A proline ends the chain of OBP17, an odorant binding protein from Cecidomyiini gall midges, closing a tail rich in ring-shaped side chains. That tail and the neighboring helices form the site for the nanobody followed here. All binding effects are estimated from computed structures, and none has been tested experimentally.

Target: MNGMKGLLIFAVLLNCFNGIYSSLSVEELTQMMTSFRVQCQAQTGASDDLIDGINVGQFPRDQNLMCYINCLLTMMRMIRKGKFNSELAVKNINMFLPEFMREEWLRGVAACKDHGEDIVDQCERIYSKIECFSRNNEHFIFP

Starting nanobody: DVQLQASGGGSVQAGGSLRLSCVASQNLLSIFRMGWYRQVPGSQRERVALIHKSATDYAGSVEGRFTISRDNAKNSIYLQMNNLKPEDSAVYYCRALYNGLYWGQGTQVTVSS

Here is the predicted structure of the unmutated complex.
């Protein structure tokens, strides 16, 4: 069932909302965050302590944690061809993120979209960008 | 719809202790970052301490003296403030991610020499 929750959320993001735009409730966001965390922890082995530390501004250079963040962005459809896609991120923020969070998240994307582009490793590149994003967003939260 | 109520402020002499409390109206805050902030009149609010689940982080000026903690059963976070200094005098606010533009009323802490 947990794998089906990820697929179900993906399907809802793709097709059910194309003609009708509505933000997620706090409860729906929480459910989606929990589902993504379960799946990405299983794929990468990132520890609970390291993941929770991101939300208080701690960004150690742990490979499992970095690839966990890359997994999350992939599930949120913000990566295309191995690279962060700011246009997809802006679209998803405007479509699904609760309204009170949008302005700061959009500003963070604009500030950080080109950050770390010379980093070769995809997990490190995405992680560096998310660290930049965390410094530019007071409503920062990552599952 | 999350309401946050900060309390526990007061007057104390330098070297003293105070414990601040912040009660949330809903337990969904166990998933979101919470924190304590403070403001001296005429200055910007500064971040004092953050908590997310078991992870914590502190401003350098209070590290070792202040401890943030959480009680999920009471939907509350706390700030234990030890070895207080006059420069700790400020209005203290609690905040959660969901409580975006609303800061609410803070609690005054006054530390005299």
């Amino acid at each position: 069932m947990n794998g089906m929750k990820g697929l179900l959320i993906f399907a809802v993001l793709l097709n059910c909302f194309n003609g009708i735009y509505s933000s997620l409730s706090v409860e729906e966001l929480t459910q989606m965050m929990t589902s993504f965390r379960v799946q990405c922890q299983a794929q990468t082995g990132a520890s609970d302590d390291l993941i929770d530390g991101i939300n208080v501004g701690q960004f150690p250079r742990d490979q499992n944690l970095m690839c966990y963040i890359n997994c999350l962005l992939t599930m949120m459809r913000m990566i295309r061809k191995g690279k962060f896609n700011s246009e997809l991120a802006v679209k998803n923020i405007n479509m699904f993120l609760p309204e009170f969070m949008r302005e700061e998240w959009l500003r963070g994307v604009a500030a950080c979209k080109d950050h770390g582009e010379d980093i070769v490793d995809q997990c490190e590149r995405i992680y560096s960008k998310i660290e930049c994003f965390s410094r530019n967003n007071e409503h920062f939260i990552f599952p | 719809d999350v309401q946050l109520q900060a309390s526990g402020g007061g007057s104390v002499q330098a070297g003293g202790s105070l414990r601040l409390s912040c009660v949330a109206s809903q337990n969904l805050l166990s998933i979101f970052r919470m924190g304590w902030y403070r403001q001296v009149p005429g200055s910007q609010r500064e971040r004092v301490a953050l908590i997310h689940k078991s992870a914590t982080d502190y401003a350098g000026s209070v590290e070792g003296r202040f401890t943030i903690s959480r009680d999920n059963a009471k939907n509350s976070i706390y700030l234990q403030m030890n070895n207080l200094k006059p420069e700790d005098s400020a209005v203290y606010y609690c905040r959660a991610l969901y409580n975006g533009l609303y800061w609410g009323q803070g609690t005054q802490v006054t530390v005299s020499s």

Numbering runs sequentially along each chain, with no antibody scheme. Each mutant is built on and compared with the incumbent, the best design so far.

## Lys53

The binder's Lys53 rests against target Asp52, close to the like-charged Arg37. What does Lys53 to Arg do?

The ranking hardly moves, and Lys53 stays. Arginine forms a salt bridge with Asp52, but continued repulsion from Arg37 may limit the benefit.

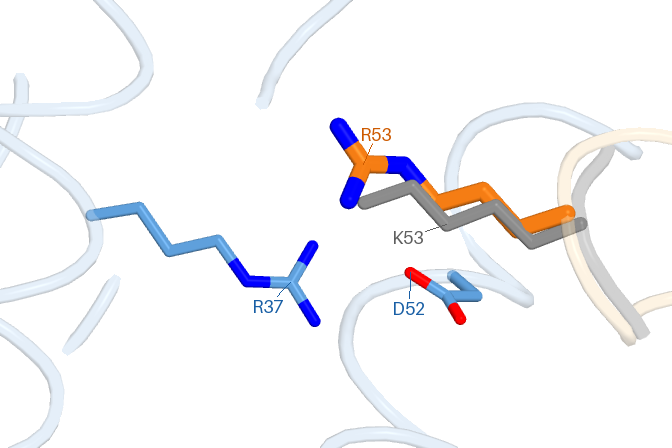
Lys53 to Arg beside Arg37 and Asp52, with the old side chain gray, the new one orange and target residues blue. Here and below, any dashes link polar atoms that lie close in one sampled model; the discussion ignores those that don't recur across predictions.

## Leu97 and Gly100

In CDR3, Leu97 contacts target Met101, His139 and Ile141, while Gly100 grazes target Phe100 and His139. How do Leu97 to Asn and Gly100 to Arg fare?

They rank about level and are dropped. Asn97 hydrogen-bonds to the target's Glu138 backbone, while Arg100 only brushes His139. New hydrogen bonds may offset lost packing, including that against target Val26 and Thr30.

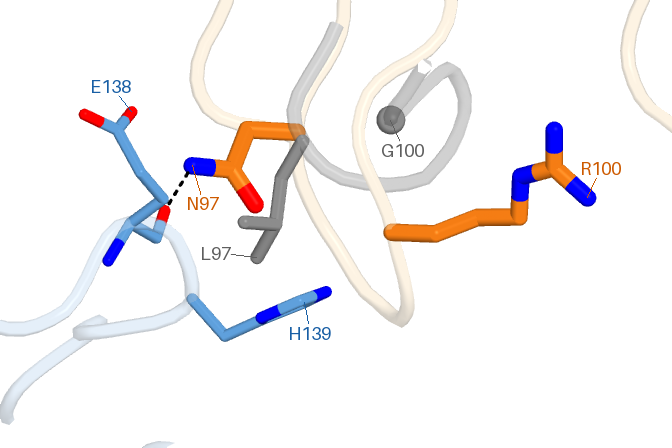
Leu97 to Asn and Gly100 to Arg near target Glu138 and His139, with the old binder overlaid on the new pose.

## Ile51 and Lys53

Ile51 scarcely reaches target Val56. What if Ile51 to Asp accompanies Lys53 to Arg, next to target Asp52?

This mutant ranks lower, with no reliable placement on the target. Since Arg53 alone is neutral, suspicion falls on the aspartate, whose charge may disturb the nanobody's own packing.

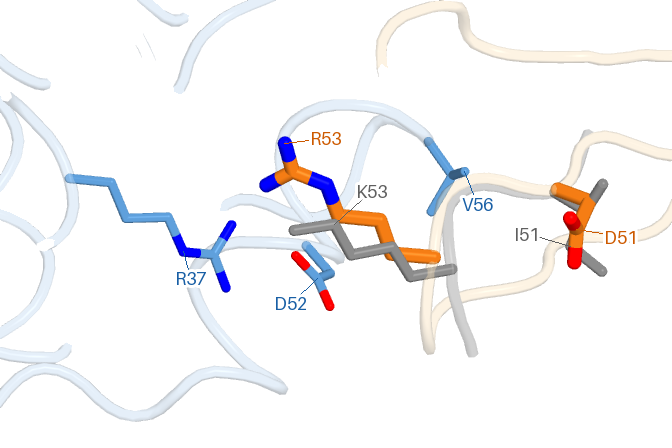
Ile51 to Asp and Lys53 to Arg, with target Arg37, Asp52 and Val56.

## Ser54

Ser54 skims target Asp49 and Asp52. Does Ser54 to Asn matter?

The rank is essentially unchanged, so serine remains. Asparagine finds no lasting partner, suggesting a peripheral position.

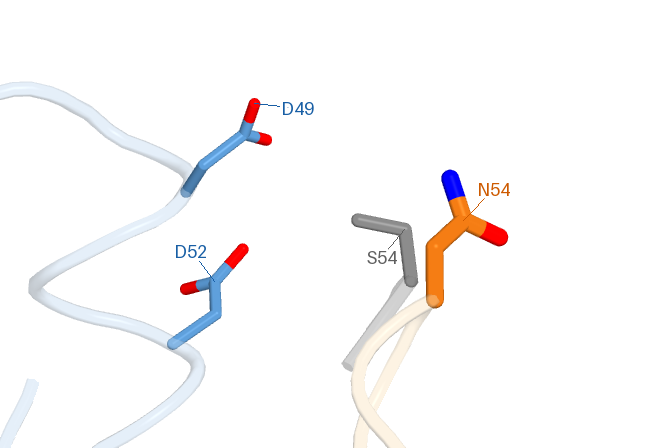
Ser54 to Asn near target Asp49 and Asp52.

## Thr56

Thr56 hydrogen-bonds through its backbone to target Gln58. What comes of Thr56 to Val?

It roughly ties with the incumbent and is set aside. The bond survives, presumably because it needs no particular side chain.

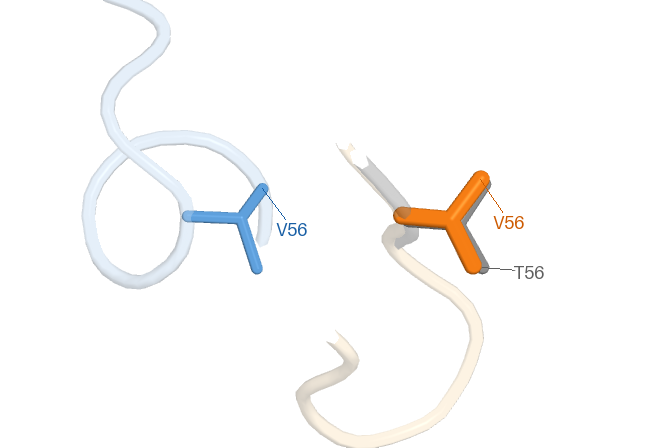
Thr56 to Val beside target Val56.

## Arg33, Ser54 and Ala55

Arg33 hydrogen-bonds to the target's Glu138 backbone, Ser54 skims Asp49 and Asp52, and Ala55 sits against Asp52 and Val56. What happens with Arg33 to Leu, Ser54 to Ala and Ala55 to Gly?

The mutant ranks far lower, and its pose is uncertain. Leucine cannot supply arginine's hydrogen bond and glycine may loosen CDR2, but their effects cannot be separated.

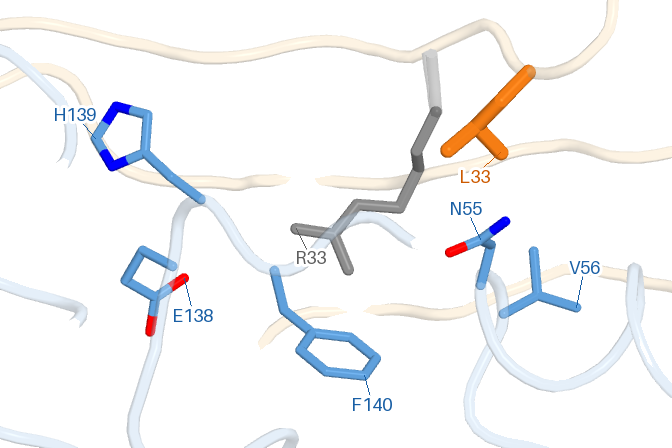
Arg33 to Leu among target Asn55, Val56, Glu138, His139 and Phe140.

## Arg95

Arg95 makes only glancing contact with target His139. Where does Arg95 to Phe land?

It ranks far higher and becomes the incumbent. Phe95 itself has no stable target contact. Elsewhere, binder Phe32 gains contact with Asn55, Arg33 with the Phe140 backbone, and Asp57 with Gln58, while some packing against target Val26, Thr30 and Asp52 disappears. The loops may settle differently, though the contacts do not explain so large a gain.

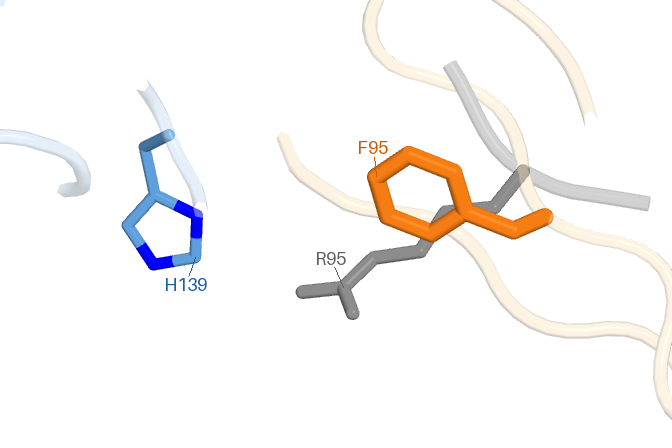
Arg95 to Phe near target His139.

## Tyr98

Tyr98 now only brushes target Val26 and Phe100. What about Tyr98 to Asn?

The ranking holds steady, and tyrosine stays. Asparagine touches the same residues just as lightly, and binder Asn99 picks up target Ser25. The ring appears dispensable here.

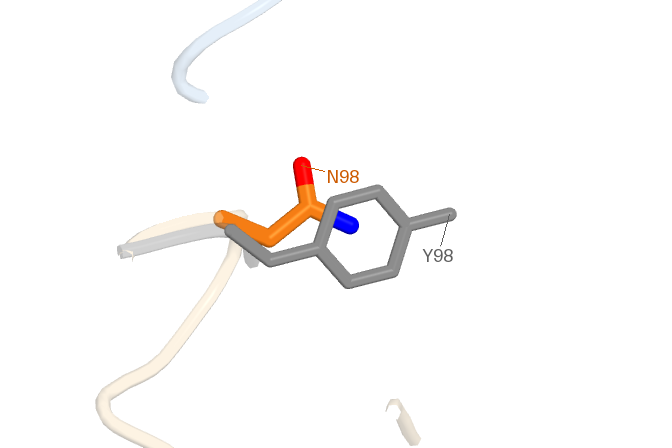
Tyr98 to Asn, with no target residue near enough to draw.

## Thr56 and Leu101

Thr56 still has its backbone bond to target Gln58, and Leu101 leans on target His139. What follows from Thr56 to Ile with Leu101 to Asp?

The pair ranks higher, and both carry forward. Ile56 keeps the backbone bond. Asp101 adds a hydrogen bond to its packing against His139, while binder Leu97 loses touch with that histidine. A carboxylate suits histidine's polar ring, a plausible explanation, although Ile56 may also contribute.

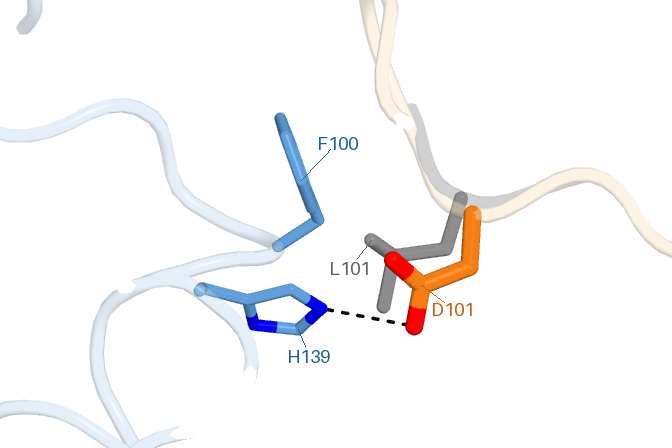
Leu101 to Asp with target Phe100 and His139.

## Arg33, Leu50 and Leu97

Arg33 now bonds to the target backbone at Asn55, Glu138 and Phe140. Leu50 meets target Val56, and Leu97 meets Phe100 and Ile141. How do Arg33 to Thr, Leu50 to Ile and Leu97 to Asp compare?

They rank far lower, and no dependable pose emerges. Threonine probably lacks the reach for those backbone oxygens, and aspartate brings charge to a greasy patch, but no single culprit is established.

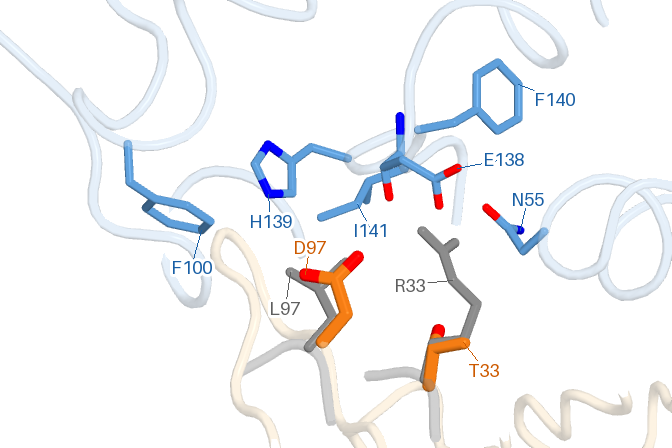
Arg33 to Thr and Leu97 to Asp overlaid on the earlier pose, near target Asn55, Phe100 and Glu138 through Ile141.

## Leu50, Leu97 and Asp101

The same leucines contact target Val56, Phe100 and Ile141, while Asp101 bonds to target His139. What of Leu50 to Phe, Leu97 to Phe and Asp101 to Gly?

The result ranks far below the incumbent. Phe50 retains Val56, and Phe97 contacts target Phe100, Met101 and His139. Gly101 hardly reaches His139, and binder Asp57 loses its hydrogen bond to Gln58. Lost polar bonds, added bulk or both could be responsible.

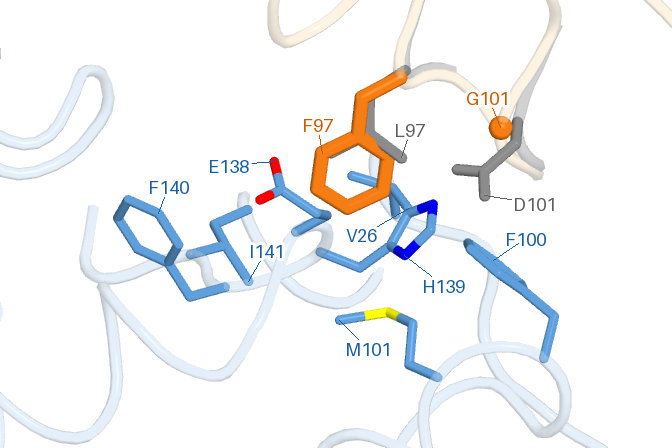
Leu97 to Phe and Asp101 to Gly, with target Val26, Phe100, Met101 and Glu138 through Ile141.

## Phe32, Asp57 and Phe95

Phe32 lies against target Asn55, Ile141 and Pro143. Asp57 touches target Val56 and bonds to Gln58, while Phe95 has no regular partner. What do Phe32 to Tyr, Asp57 to Asn and Phe95 back to Arg produce?

Together they rank higher, making a new incumbent. Tyr32 keeps the ring's contacts, adds target Val26 and hydrogen-bonds to Asn55. Asn57 bonds to the Val56 backbone. Arg95 now forms a salt bridge with target Glu138, whose backbone bond to Arg33 is lost. The new polar contacts may share the credit, and the best choice at position 95 may depend on its surroundings.

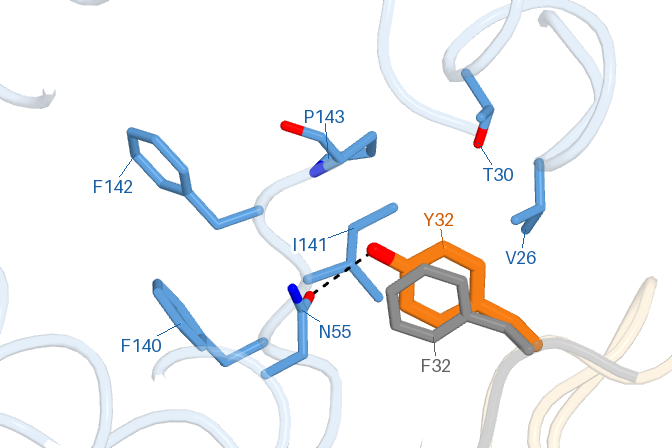
Phe32 to Tyr among target Val26, Thr30, Asn55 and Phe140 through Pro143.

## Tyr32

Tyr32 spans target Val26, Asn55, Ile141 and Pro143. What is the effect of Tyr32 to Arg?

This lone substitution ranks far lower. Arginine holds no persistent contact, and binder Tyr98 reaching Val26 does not compensate. This largely nonpolar patch seems to prefer an aromatic ring to a flexible, charged chain.

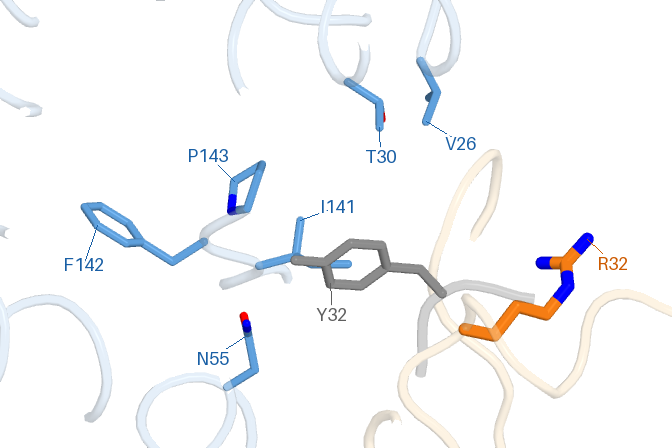
Tyr32 to Arg among target Val26, Thr30, Asn55 and Ile141 through Pro143.

## Leu50 and Asn99

Leu50 rests on target Val56, and Asn99 grazes target Phe100. How do Leu50 to Trp and Asn99 to Ile turn out?

The mutant ranks lower. Trp50 keeps Val56 and Ile99 reaches target Val26, Leu29 and Pro98, with further contacts gained by binder Arg33, His52 and Lys53. However, Tyr32 loses target Asn55 and Ile141, which may outweigh those gains.

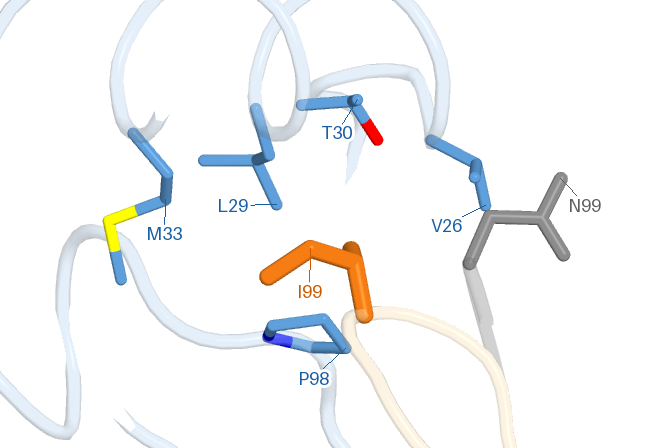
Asn99 to Ile near target Val26, Leu29, Thr30, Met33 and Pro98, with the old binder overlaid on the new pose.

## His52, Arg95 and Leu97

His52 contacts target Asp52 and Asn55, Arg95 pairs with Glu138, and Leu97 touches Phe100. Where do His52 to Phe, Arg95 to Gln and Leu97 to Asn leave the design?

It ranks far lower, and the pose shifts. Phe52 keeps its neighbors and Asn97 meets target His139, but Gln95 loses the salt bridge, and Tyr32 again parts from target Asn55 and Ile141. These losses probably matter, though no substitution is tested alone.

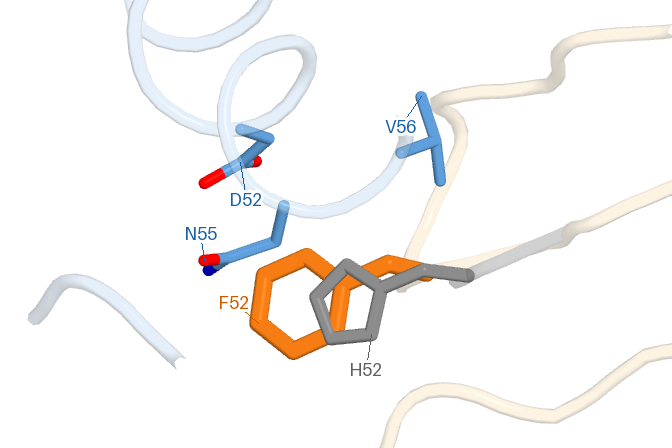
His52 to Phe beside target Asp52, Asn55 and Val56.

## What OBP17 wants

The best design carries Phe32 to Tyr, Thr56 to Ile, Asp57 to Asn and Leu101 to Asp. It ranks far higher than the start, with a confidently predicted interface.

Final nanobody: DVQLQASGGGSVQAGGSLRLSCVASQNLLSIYRMGWYRQVPGSQRERVALIHKSAINYAGSVEGRFTISRDNAKNSIYLQMNNLKPEDSAVYYCRALYNGDYWGQGTQVTVSS

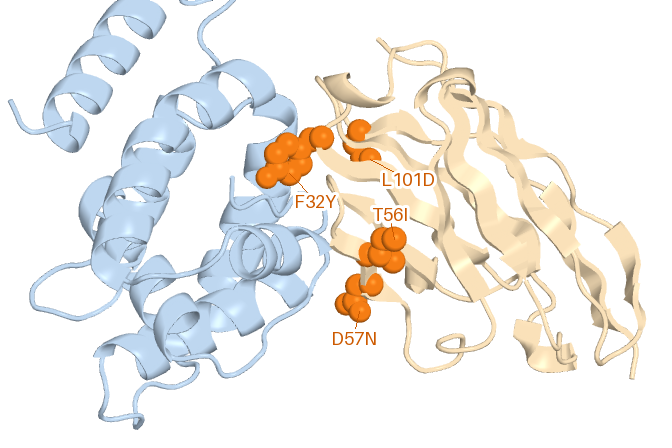
The final complex, with the target pale blue, the binder pale orange and side chains changed from the start as orange spheres.

The predictions favor an aromatic ring at binder position 32, where tyrosine covers target Val26, Ile141 and Pro143 and bonds to Asn55. Beside it, they favor arginine at 33 to reach the target's backbone. Around target Val56, the preferred design uses modest side chains: Leu50, Ala55 and a hydrogen-bonding Asn57. In CDR3, Asp101 pairs with target His139, Leu97 with Phe100, and Arg95 with Glu138, although phenylalanine at 95 does far better in an earlier setting.

Binder positions 53, 54, 56 and 98 tolerate their single substitutions. The clearest thing to avoid is arginine at 32. Combined substitutions also argue, less directly, against replacing Arg33, putting charge at 51, enlarging Leu50, or adding contacts at the expense of Tyr32.